Designing a minibinder for a carboxypeptidase regulatory-like domain

The target is a carboxypeptidase regulatory-like domain-containing protein from Planctomycetota.

Target sequence: MRLPTAQRLALLAGVCLSGVACSEQGPPRKETYPVTGQVYVDGAPANYLAVTCHDTKGMDAAMPTVSSAFTGEDGGFSISTYESGDGVPAGDYVLTFMWGQKEAFSGRYGGPDKLNNRYTDPKDAPVRFTVEAGKPTDLGRIELTKK

Starting binder sequence: VIIIIIIQIILKRLILKLSQKVDIYRIKIRIVRRELRRQQKKPKTTKKTRRTYRRLLRRLRRQERRAFRRLIIVKAILLILL

Here is the predicted structure of the unmutated complex.
Amino acid sequence: MRLPTAQRLALLAGVCLSGVACSEQGPPRKETYPVTGQVYVDGAPANYLAVTCHDTKGMDAAMPTVSSAFTGEDGGFSISTYESGDGVPAGDYVLTFMWGQKEAFSGRYGGPDKLNNRYTDPKDAPVRFTVEAGKPTDLGRIELTKK
Amino acid sequence: VIIIIIIQIILKRLILKLSQKVDIYRIKIRIVRRELRRQQKKPKTTKKTRRTYRRLLRRLRRQERRAFRRLIIVKAILLILL
Repeated sequence: MRLPTAQRLALLAGVCLSGVACSEQGPPRKETYPVTGQVYVDGAPANYLAVTCHDTKGMDAAMPTVSSAFTGEDGGFSISTYESGDGVPAGDYVLTFMWGQKEAFSGRYGGPDKLNNRYTDPKDAPVRFTVEAGKPTDLGRIELTKK
Repeated sequence: VIIIIIIQIILKRLILKLSQKVDIYRIKIRIVRRELRRQQKKPKTTKKTRRTYRRLLRRLRRQERRAFRRLIIVKAILLILL
């Protein structure tokens, strides 16, 4: 007797309904589209570097969002707005970069930027891009330098 | 002996992931707090706009606290296994 197909479909439907209900508890969310890339500093992948995504028109006051990521050991990152790796809403953005460290006792990420604040000002940002609805964005390899 | 070592490796990787999640939420909280302060200084900002920013900030703080509590629990479990 094989009835696992009907039970599997009912389980999937139940999971989908639970996900929708959870979304309705918070403020409304904008649709997001993946944004990825890799950060290299002086030719080597930069690990645990903070990437911040800035809307060139400023934060939308009606539906404010905030988008950022940390790079991994390979320098790779996936921007997160609401969920890990979900990307950003459609729009025009610049990236800023800050390469700090974890403090030994507090565990807080901060301290002096290893890049000497060269890439922290959105007005003078090294990377500009546009996110189009329905399309993932791969920024490729981003090359930065220390002084 | 081997099983305990495998569990320790898994827990250490989970600690790294949870620590990154805490750091992400803290950066996002910092950005939103800065923007909320900027909005409060504007002469034409509505109370509804400020309330929307505060609601986002409260959600981010809840997410940060949840991730932090899980991080502490996993660290305590690893400490027991050492």

All structures and effects on binding described here come from computation, not from experiment.

What happens when the first helix of the binder takes the swap K28Y? This variant is predicted to stabilize the complex, and it becomes the current lead. The lysine rests against target V66 and hydrogen bonds to the backbone of S80 and T81. The tyrosine keeps the V66 contact and the S80 bond, spreads along S67 and S68, and exchanges the T81 bond for one to the S68 backbone. A broad ring probably covers this loop-to-strand stretch better than a thin, flexible chain.

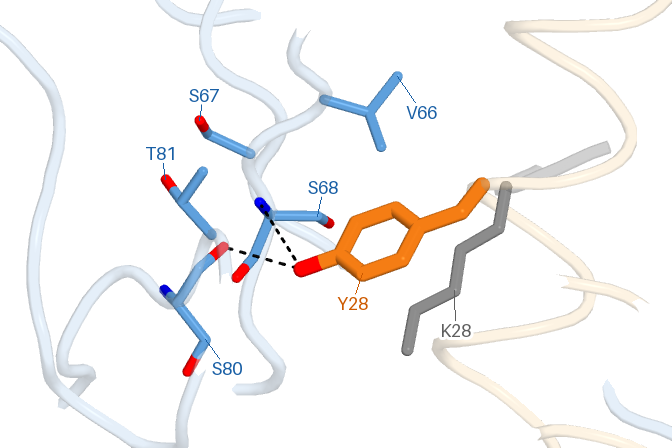
K28Y beside target V66, S67, S68, S80 and T81, with the old side chain in gray, the new one in orange and target residues in blue. Here and below, any dashes link polar atoms that lie close in one sampled model; the discussion ignores those that don't recur across predictions.

Does R66A, in the binder's second helix, make a difference? Predicted stability stays about the same. Neither arginine nor alanine makes a lasting contact with the target, so the swap has little to disturb, and the lead keeps R66.

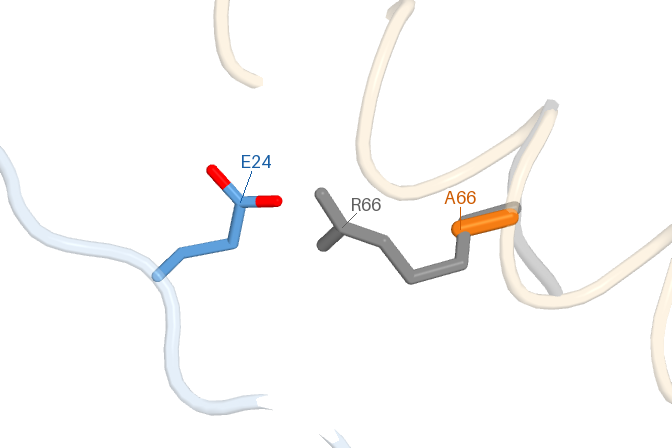
R66A with target E24.

How do I7N and I31V fare together in the first helix? The pair is predicted to stabilize the complex, and both swaps join the current lead. Binder position 7 has no persistent contact before or after, while the smaller valine at 31 leans on target V66 as the isoleucine does. Binder Y28 even loses its hydrogen bond to the target's S68 backbone. These contacts do not explain the gain, and neither swap can be credited alone.

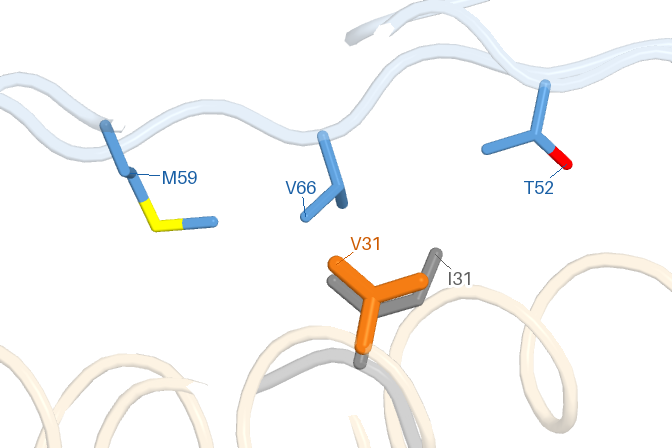
I31V with target T52, M59 and V66.

What about the same isoleucine-to-valine swap one turn away, I27V? It is predicted to destabilize the complex greatly, and the lead keeps I27. The isoleucine sits against F70 on a target strand. The valine touches A50 and Y109 as well as F70, but the whole binder shifts. Its Y28 gains a bond to the target's V66 backbone and its R30 reaches M98, while its I24 leaves S68. The shorter side chain may let this binder settle into a poorer position, which the new contacts do not make up for.

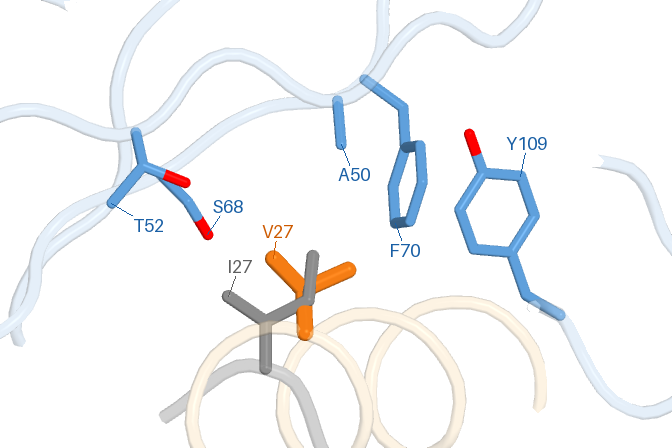
I27V with target A50, T52, S68, F70 and Y109.

What does L56Y do in the second helix? The swap is predicted to stabilize the complex and is carried into the current lead. Leucine touches only P64 in a target loop, whereas tyrosine lies against P64 and T65 and hydrogen bonds to the V66 backbone. Nearby, binder T49 now meets target A61, and binder Y53 bonds to the backbone of target M59. A ring with a polar tip suits a loop that offers both a proline and free backbone groups, and it seems to seat the helix more firmly.

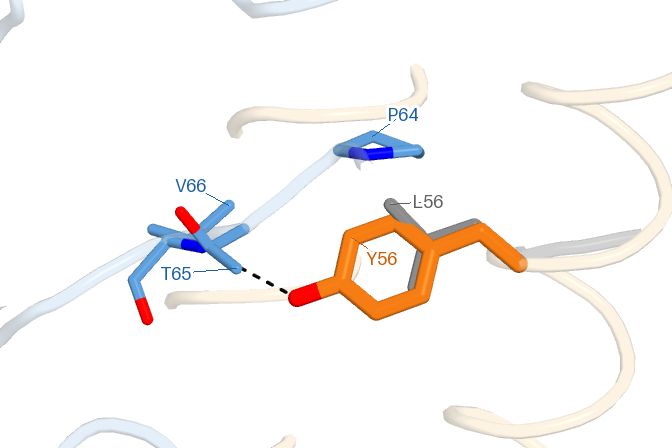
L56Y with target P64, T65 and V66, the old binder superimposed on the new pose.

Does I4T, near the start of the binder, matter? The predicted stability hardly moves, and the swap is not kept. Neither side chain holds on to the target. Binder R26 loses its contact with target R108, at no evident cost.

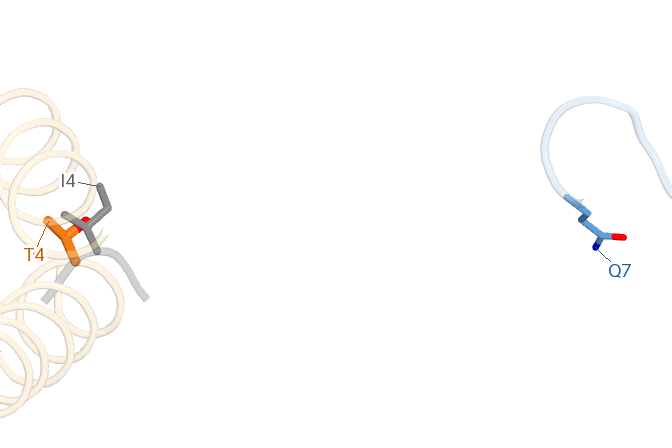
I4T with target Q7.

What follows from combining Y25M in the first helix with Y56I in the second? This variant is predicted to destabilize the complex severely, so the lead stands. Binder Y25 only grazes target Y82, and its methionine replacement lies against V66. At binder position 56, isoleucine touches M59, A61 and P64 but gives up T65 and the V66 backbone bond, which its side chain cannot form.

The binder also moves. Its D23 loses both the hydrogen bond and the close contact with target Y48, and its I24 leaves A69. New bonds form from D23 to the target's Y109 backbone and from Y28 to the C53 backbone, with Y28 also meeting target T52. Losing Y56 is a plausible cause, given the earlier gain from installing it, but Y25M may share the blame.

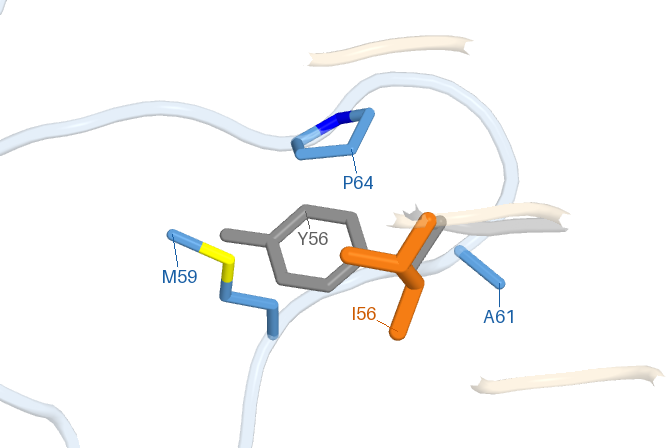
Y56I with target M59, A61 and P64, the old binder superimposed on the new pose.

How does histidine fare in the swap R66H? The complex is predicted to be about as stable as before, and the lead is unchanged. The arginine just brushes target E24, and the histidine has no regular partner. As with alanine, the result suggests that this binder position contributes little.

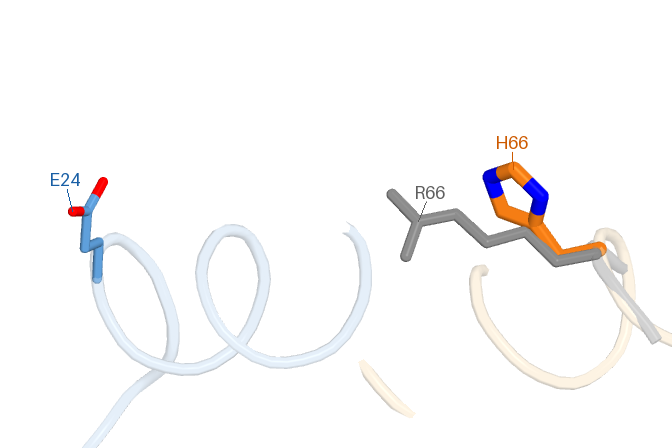
R66H with target E24.

What does a tyrosine do further along the second helix, in R59Y? It has no clear effect on predicted stability and is not adopted. The arginine rests on P27 in a target loop. The tyrosine covers G26 as well as P27, and binder Y56 also reaches that proline. Extra contact with this loop apparently adds little.

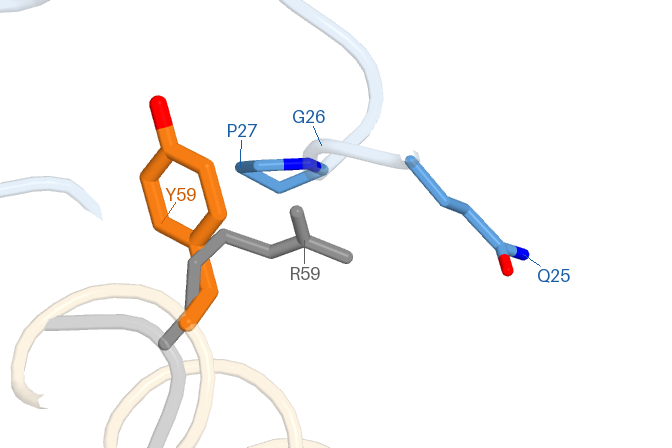
R59Y with target Q25, G26 and P27.

And if R59Y is paired with T49D in the same helix? Predicted stability is again level with the lead, and neither swap is kept. The aspartate touches target A61 just as the threonine does, with no salt bridge for its new charge. Binder Y59 again covers target G26 and P27, with Y56 joining it at P27.

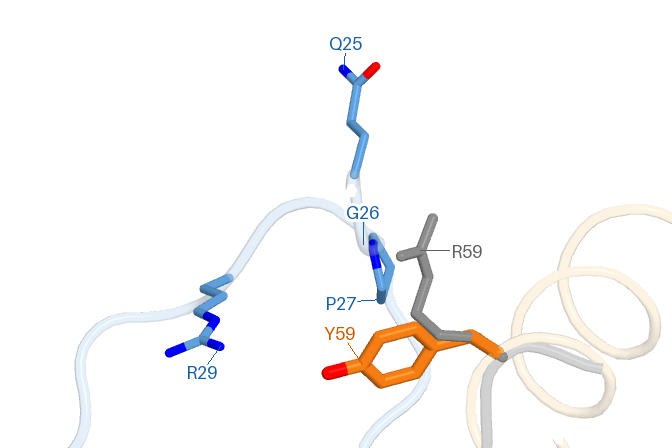
R59Y with target Q25, G26, P27 and R29.

What happens when I27V is made on the present lead, together with R51A in the second helix? The variant is predicted to leave stability essentially unchanged and is set aside. Valine keeps the isoleucine's contact with target F70, binder position 51 stays out of the interface, and binder R26 loses touch with target R108. This time the binder does not shift. Y56, absent when I27V was first tried, may hold it in place, although R51A also differs between the two cases. The cost of a swap can depend on the rest of the binder.

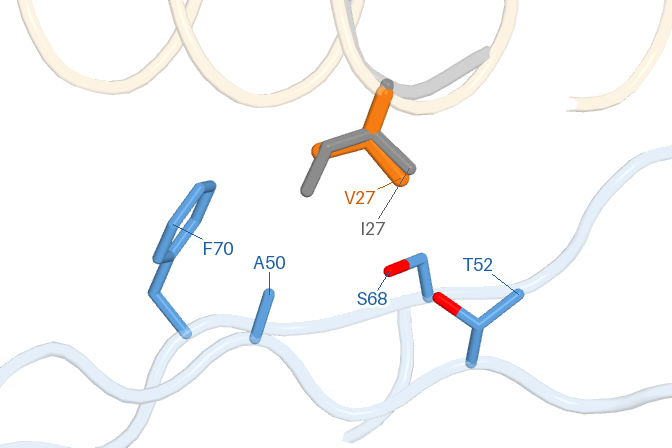
I27V with target A50, T52, S68 and F70.

Do Y25F and I77M, one in each helix, alter the picture? Together they are predicted to be roughly neutral, and the lead stays. Phenylalanine loses the faint contact that binder Y25 has with target Y82, and position 77 has no stable partner either way. The hydroxyl of Y25 therefore looks dispensable.

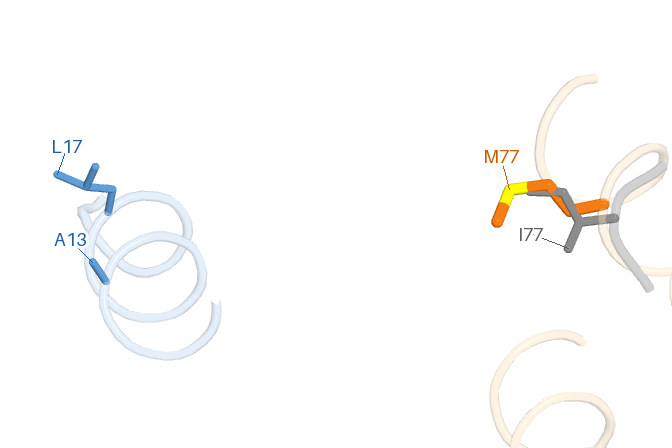
I77M with target A13 and L17.

What comes of K21R with Q40E, both in the first helix? Little changes in predicted stability, so neither is carried forward. One swap preserves a positive charge and the other adds a negative one, but neither position engages the target before or after.

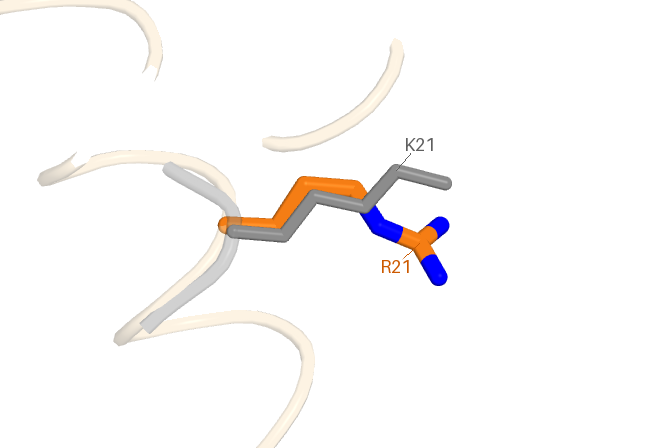
K21R, with no target residue near enough to be drawn.

How does the second helix respond to T52S? The complex is predicted to remain about equally stable, and the lead retains threonine. Binder T52 nestles against target P64, while serine, lacking the methyl group, hydrogen bonds to the A61 backbone instead. One small interaction seems to offset the other.

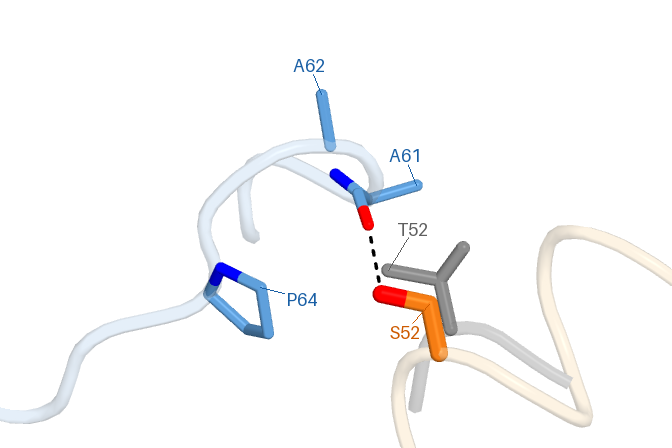
T52S with target A61, A62 and P64.

What is the effect of R26H and Y28F together in the first helix? They are predicted neither to stabilize nor to destabilize the complex appreciably, and they are not retained. Binder R26 lies against target R108, bringing positive charges close together, whereas histidine makes only glancing contact. Phenylalanine at 28 keeps target V66, S67 and S68 and adds T81, but loses the S80 backbone bond. Binder D23 also sits less closely against target Y48. The ring at 28 may matter more than its hydroxyl, though relief of charge repulsion at 26 could be masking a loss.

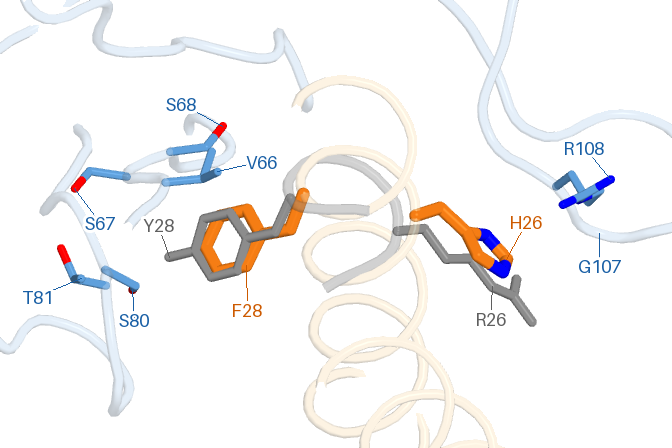
Y28F and R26H with target V66, S67, S68, S80, T81, G107 and R108.

What does I77M do by itself? Predicted stability matches the lead, which keeps its isoleucine. Neither residue has a sustained contact with the target, in keeping with the neutral result alongside Y25F.

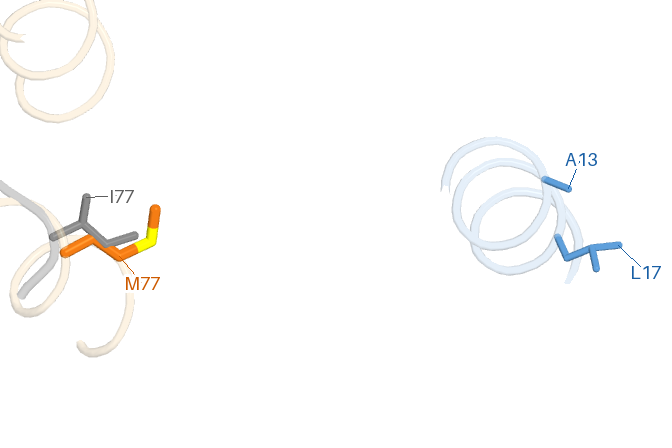
I77M with target A13 and L17.

How does a negative charge fare in the first helix, in S19D? The swap leaves predicted stability much as it was and is not taken up. Serine hydrogen bonds to K102 on a target strand, and aspartate forms a salt bridge with it instead. Binder D23 already pairs with that lysine, so another acid may bring too little to outweigh the cost of shedding water.

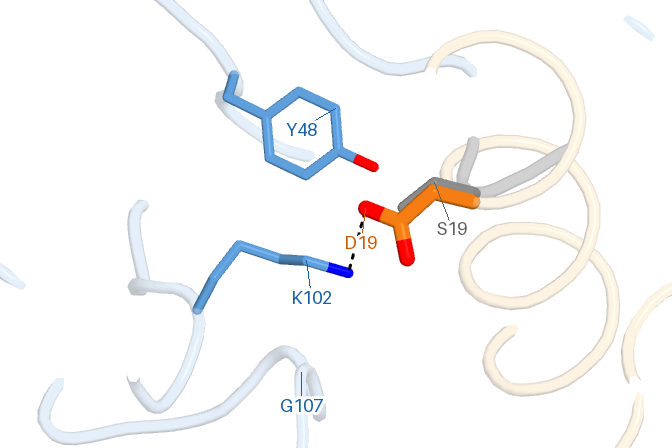
S19D with target Y48, K102 and G107.

The best design overall carries I7N, K28Y, I31V and L56Y. It is predicted to form a far more stable complex than the starting binder, and its interface is modelled with confidence.

Final binder sequence: VIIIIINQIILKRLILKLSQKVDIYRIYIRVVRRELRRQQKKPKTTKKTRRTYRRYLRRLRRQERRAFRRLIIVKAILLILL

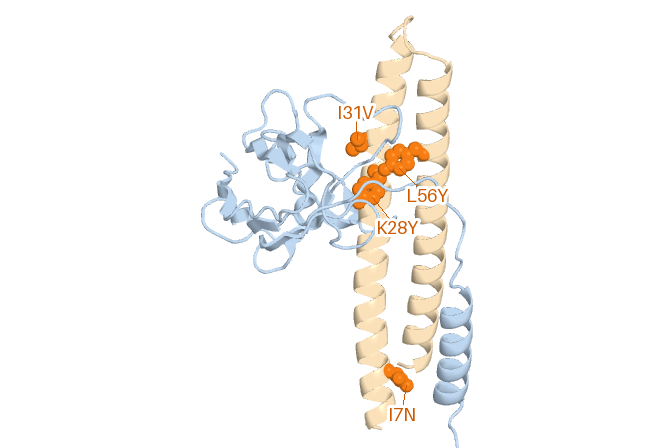
The whole final complex, with the target in pale blue, the binder in pale orange and the side chains that differ from the start as orange spheres.

What, then, does this target want from a binder? The predictions favor aromatic side chains along its stretch from P64 to S68. At binder position 28 that means tyrosine, or possibly phenylalanine, across V66, S67 and S68. At 56 it means tyrosine, covering P64 and T65 and bonding to the V66 backbone. Binder Y53 and a small residue at 52 help hold the same loop around M59, A61 and P64.

On the target's strands, the modelled interface rests on binder D23, which pairs with Y48 and K102, on Q20 against Y48 and F70, and on hydrophobic I24 and I27 against F70. Of these, only I27 is varied, and isoleucine is the safer choice. Serine or aspartate serves at binder position 19, and valine fits at 31 against target V66.

The predictions argue against changes that unseat the binder, as happens with I27V before Y56 is present and with Y25M plus Y56I. They offer little reward for more contact with target P27, another acid beside target K102, or the swaps tried at binder positions 4, 21, 40, 51, 66 and 77.